Side-chain replacements in a nanobody directed at a thioredoxin family protein

This site on a thioredoxin family protein from a Deltaproteobacteria bacterium posed a mixed chemical problem. Aromatic and aliphatic side chains lay among acidic ones, beside a strand with exposed backbone, so a binder had to cover nonpolar surface while satisfying the polar groups around it. All structures and outcomes described here came from a computational model and, though plausible, have not been verified by experiment.

Target sequence: MQSLNNHSFFHTLEAPGASGLVVFTKPGCGACRHVKALLLALAADIPAPLYELNVEESPGVAAELDVFHLPAMFLFRDGALWGELHAEARREALLAAIEAAWRSV

Starting nanobody sequence: QVQLQESGGGLVQPGGSLRLSCAASGLSIRLRIMSWYRQAPGKERELVATTRSPGGNTQYADSVKGRFTISRDNAKNTVSLQMNSLKPEDTAVYYCNLLRSISGETYDYWGQGTQVTVSS

Residues were numbered sequentially along each chain, without an antibody numbering scheme. In the starting design, CDR1 lay against target F10, E14, E64, D66, F76, A80 and L81, and its R32 reached target E84. CDR2 touched target W82, while CDR3 paired with the backbone of target E84 and extended to H86. Each variant carried one binder replacement and was compared with the best design so far.

S103->G, in CDR3, left predicted affinity essentially unchanged. Glycine kept the backbone hydrogen bond with target E84 but lost serine's bond to the backbone of H86. New contacts from binder L31 and I33 to target L13 and W82, respectively, may have compensated. The starting design was retained.

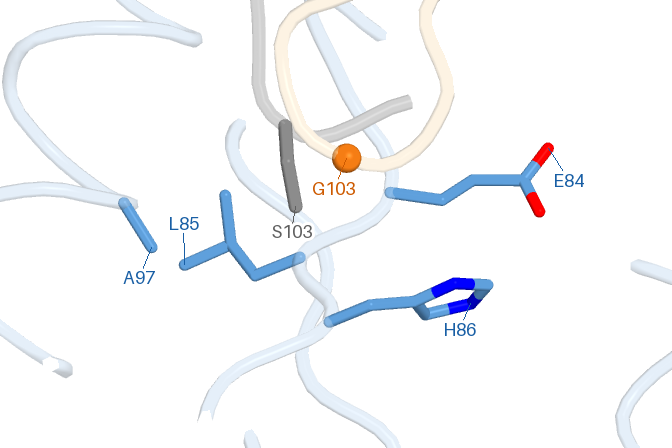
S103->G near target E84, L85, H86 and A97, with the old side chain in gray, the new one in orange and target residues in blue. These views use one predicted model apiece and draw its polar contacts as dashes; the discussion ignores those that don't recur across predictions.

With T106->R, also in CDR3, predicted affinity increased. Neither residue touched the target consistently, although binder I33 gained contact with target W82. That contact had also appeared with G103 without net benefit, so the contacts did not explain the gain. This variant became the best design so far.

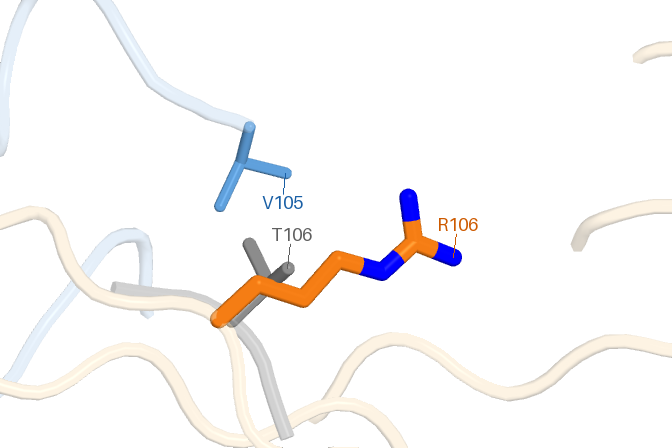
T106->R, shown with target V105.

S28->D in CDR1 caused a large decrease in predicted affinity. Serine had rested against target E64 and hydrogen-bonded to it. The aspartate variant could not be placed reliably on the target, so its contacts were unknown, but repulsion between neighboring carboxylates was a plausible cause. Serine was kept.

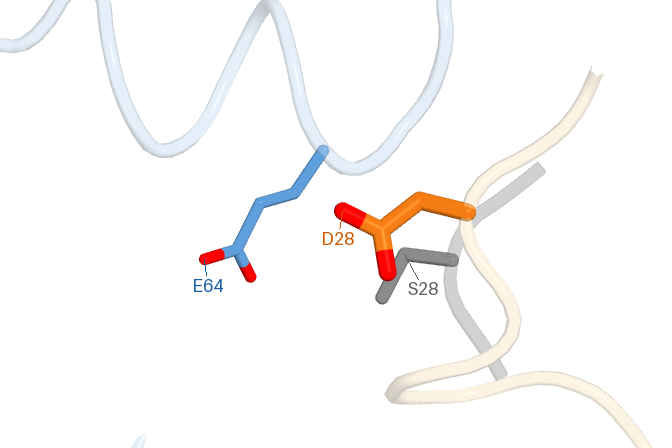
S28->D, shown with target E64.

Predicted affinity decreased with L31->R in CDR1. Arginine formed salt bridges with target E14 and E64, but lost leucine's contact with F76 and its backbone hydrogen bond with L81. The nanobody shifted, gaining some contacts elsewhere while separating binder S28 from target E64 and binder R30 from target F10. The new ion pairs apparently could not make up for displacing a nonpolar anchor, and leucine was retained.

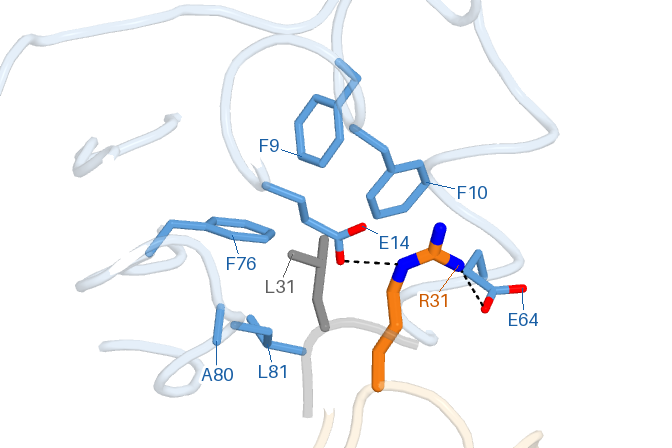
L31->R among target F9, F10, E14, E64, F76, A80 and L81.

The CDR3 replacement S101->N increased predicted affinity. Asparagine preserved the backbone pairing with target E84 and exchanged serine's hydrogen bond to target S104 for bonds to the backbones of target W82 and A101. It also fitted against both residues and G83. Its amide probably had the reach and polarity to link the target's strand and helix. N101 was carried forward with R106.

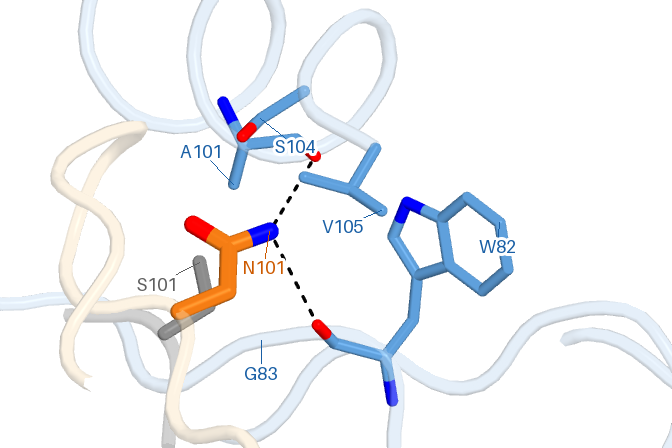
S101->N beside target W82, G83, A101, S104 and V105.

For R32->M in CDR1, predicted affinity decreased sharply. Methionine still touched target L81 but could not form arginine's salt bridge with E84. Binder L31 gained nonpolar contacts yet lost its backbone bond with target L81, and binder I33 and N101 lost contact with target W82. The charge thus seemed to help position the surrounding interface, and arginine stayed.

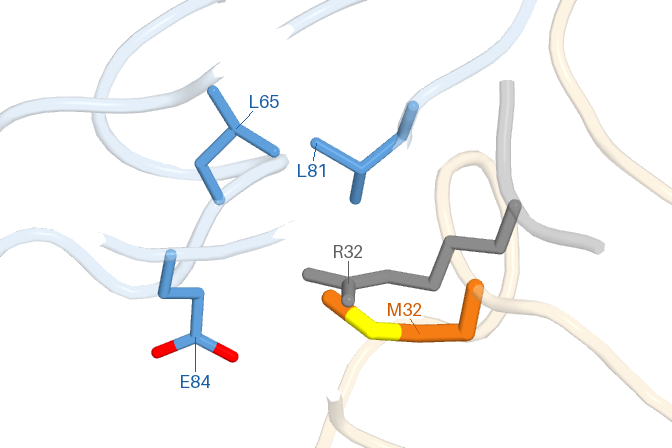
R32->M, shown with target L65, L81 and E84.

I102->H in CDR3 decreased predicted affinity. Histidine maintained isoleucine's contact with target H86 and added one with E84, while neighboring binder N101 lost contact with target W82. The more polar ring may have disturbed the seating of the loop. It was not adopted.

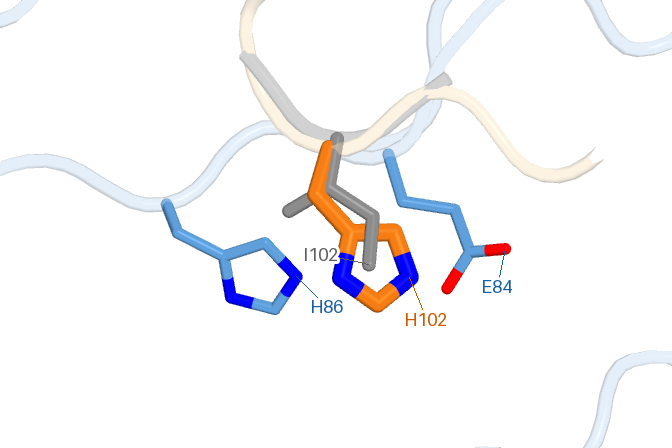
I102->H beside target E84 and H86.

An increase in predicted affinity followed L31->M in CDR1. Methionine kept leucine's contacts with target F10, E14 and F76 and the backbone bond with L81, and also reached L13 and A80. Binder R32 gained a hydrogen bond to the backbone of target L65. A longer, flexible side chain probably filled this nonpolar recess more completely, without the charge that arginine had brought. M31 joined N101 and R106 in the best design so far.

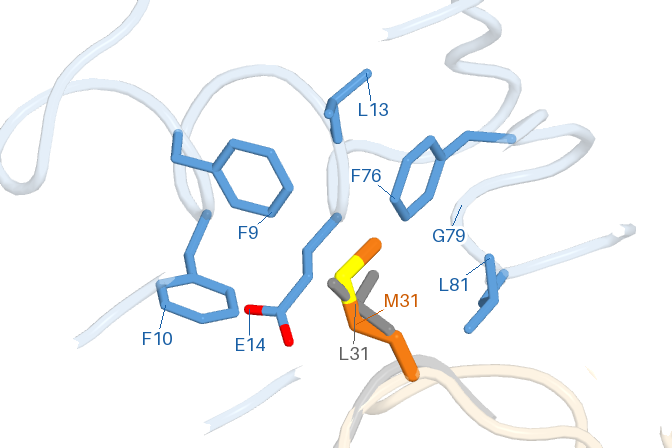
L31->M among target F9, F10, L13, E14, F76, G79 and L81.

N101->Y in CDR3 produced a large decrease in predicted affinity. The backbone pairing with target E84 survived, but tyrosine lay against target S104 and V105, bonding to the latter's backbone, and gave up asparagine's interactions with target W82, G83 and A101. CDR1 contacts rearranged toward target D66, and binder S103 lost contact with target A97. The ring was probably too bulky for the space asparagine occupied, and N101 was kept.

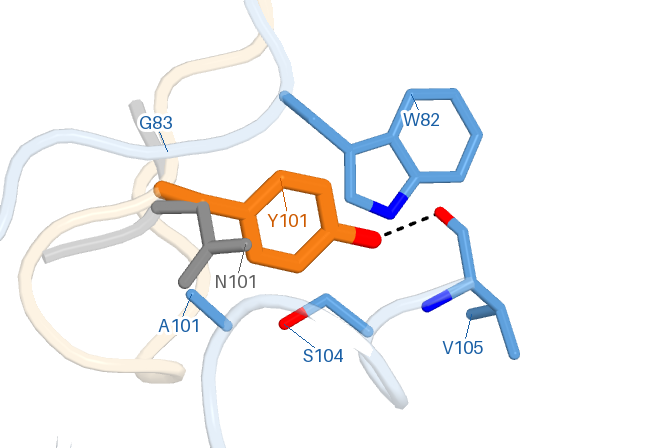
N101->Y beside target W82, G83, A101, S104 and V105.

Predicted affinity was about the same after P54->T in CDR2. Proline and threonine both only grazed target E14, consistent with a peripheral position. A new hydrogen bond from binder N57 to target D78 brought no evident benefit, and proline was retained.

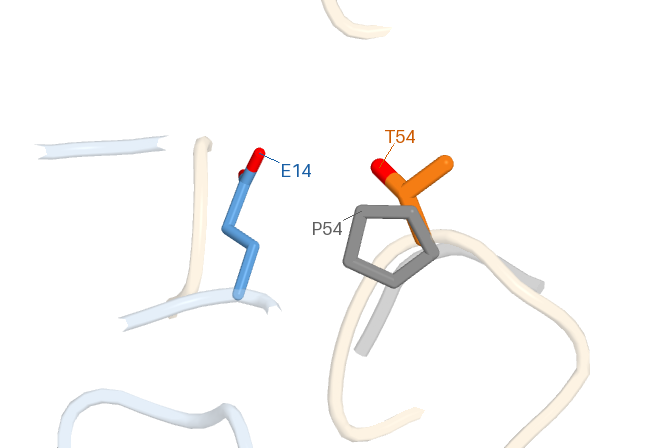
P54->T, shown with target E14.

With R30->K in CDR1, predicted affinity decreased steeply. Lysine reproduced arginine's contacts with target F10 and E64 and its salt bridge with E14. However, binder R32 lost its bond to the backbone of target L65, and binder I33 lost contact with target W82. The broad guanidinium group may have held the loop in a way that lysine could not, although the contacts scarcely accounted for the size of the effect. Arginine was kept.

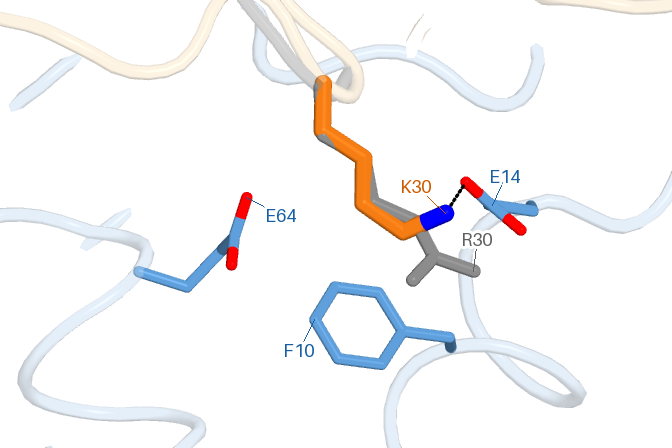
R30->K beside target F10, E14 and E64.

N101->I in CDR3 greatly decreased predicted affinity. Isoleucine touched target W82, G83 and S104 and kept the backbone pairing with E84, but could not supply the amide's hydrogen bonds. Binder R32 and S103 also lost contact with target L81 and A97, respectively. Together with the serine and tyrosine results, this suggested that both size and hydrogen bonding mattered here. Asparagine remained.

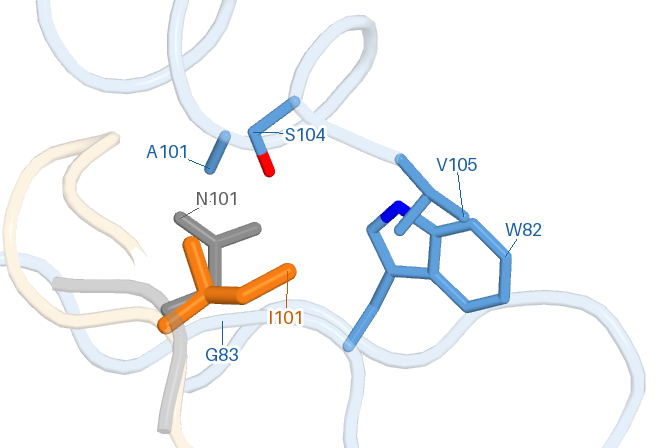
N101->I beside target W82, G83, A101, S104 and V105.

A decrease in predicted affinity accompanied G104->K in CDR3. Glycine had lightly brushed target A100, A101 and S104, and lysine made similarly marginal contact with target A96 and A100. Binder N101 gained a bond to target S104 but lost its bond to target A101 and its contact with G83, while binder M31 lost contact with target A80. Glycine, which was retained, may have allowed the loop to lie close to the helix.

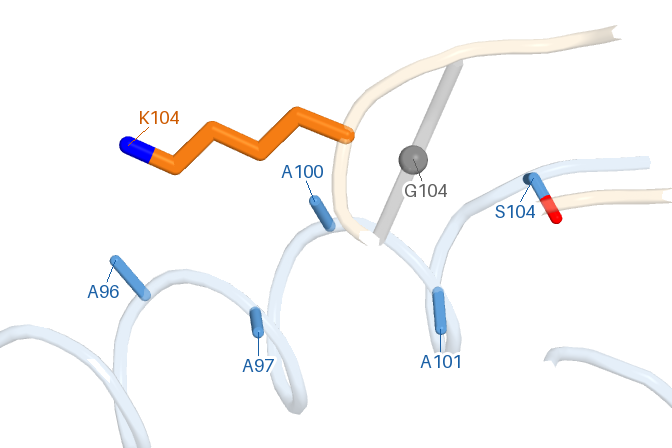
G104->K near target A96, A97, A100, A101 and S104.

R32->L in CDR1 decreased predicted affinity. Leucine kept contact with target L81 but forfeited the salt bridge with E84 and the bond to the backbone of L65, and binder L27 lost contact with target D66. As with methionine, a nonpolar side chain appeared to replace only part of arginine's role. It was not carried forward.

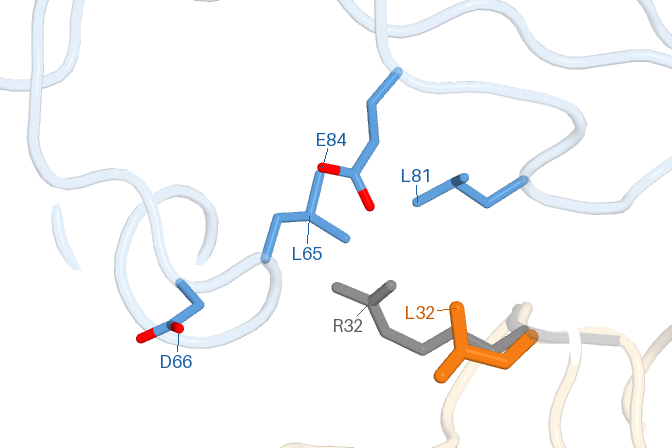
R32->L, shown with target L65, D66, L81 and E84.

For S103->L in CDR3, predicted affinity decreased. Leucine preserved the backbone pairing with target E84 and rested against L85 and H86, but lost serine's bond to the H86 backbone and its contact with A97. Binder M31, N101 and I102 each lost contact as well, with target A80, A101 and H86, respectively. Because glycine had been tolerated in an earlier background, bulk was a likelier cause than the missing hydroxyl. Serine stayed.

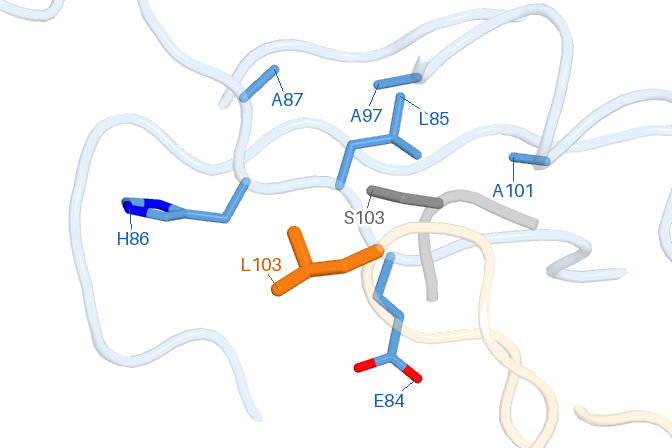
S103->L among target E84, L85, H86, A87, A97 and A101.

P54->G in CDR2 made little difference to predicted affinity. The faint contact with target E14 disappeared, binder R52 gained contact with target A80, and binder R32 lost its bond to the backbone of target L65. As with threonine, the position seemed to contribute little, and proline was left in place.

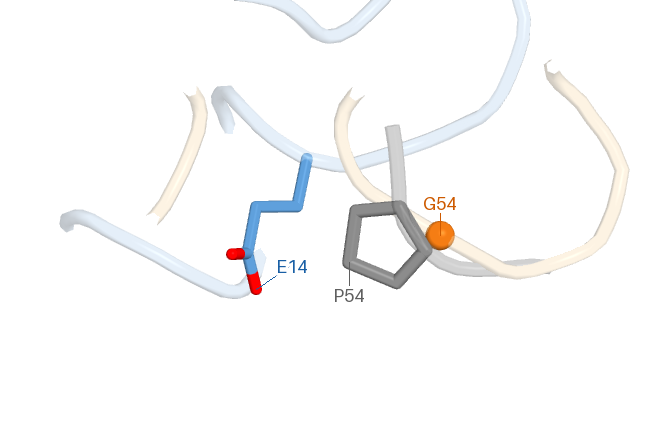
P54->G, shown with target E14.

The best design overall combined L31->M + S101->N + T106->R. Its predicted affinity was greatly increased over that of the starting design, and its interface was modelled with confidence.

Final nanobody sequence: QVQLQESGGGLVQPGGSLRLSCAASGLSIRMRIMSWYRQAPGKERELVATTRSPGGNTQYADSVKGRFTISRDNAKNTVSLQMNSLKPEDTAVYYCNLLRNISGERYDYWGQGTQVTVSS

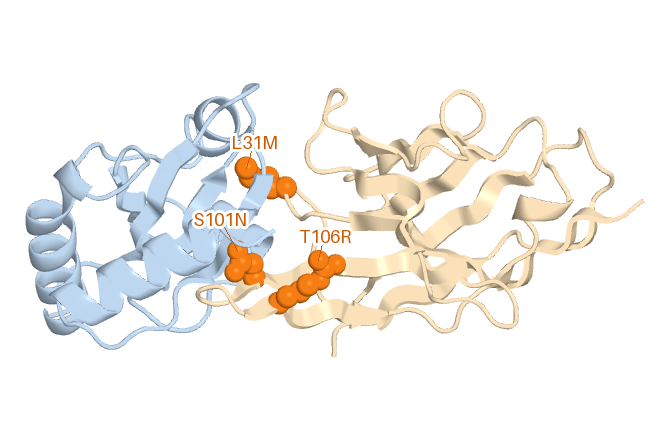
The whole final complex, with the target in pale blue, the binder in pale orange and side chains that differ from the start as orange spheres.

For this target, the predictions favored an interface carried by CDR1 and CDR3. In CDR1, they favored a flexible nonpolar side chain at position 31, against target F10, L13, F76 and A80, flanked by arginines at 30 and 32 that paired with target E14 and E84. Serine at 28 suited target E64. In CDR3, they favored backbone pairing with target E84, a compact amide at 101 bonding to the backbones of target W82 and A101, isoleucine at 102 against target H86, and small residues at 103 and 104. Arginine at binder position 106 helped for reasons that remained unclear, while position 54 tolerated both replacements tried. The binder changes to avoid, according to the model, were an acid at 28, lysine at 30, a positive charge at 31, loss of the charge at 32, aromatic or nonpolar side chains at 101, histidine at 102, and added bulk at 103 or 104.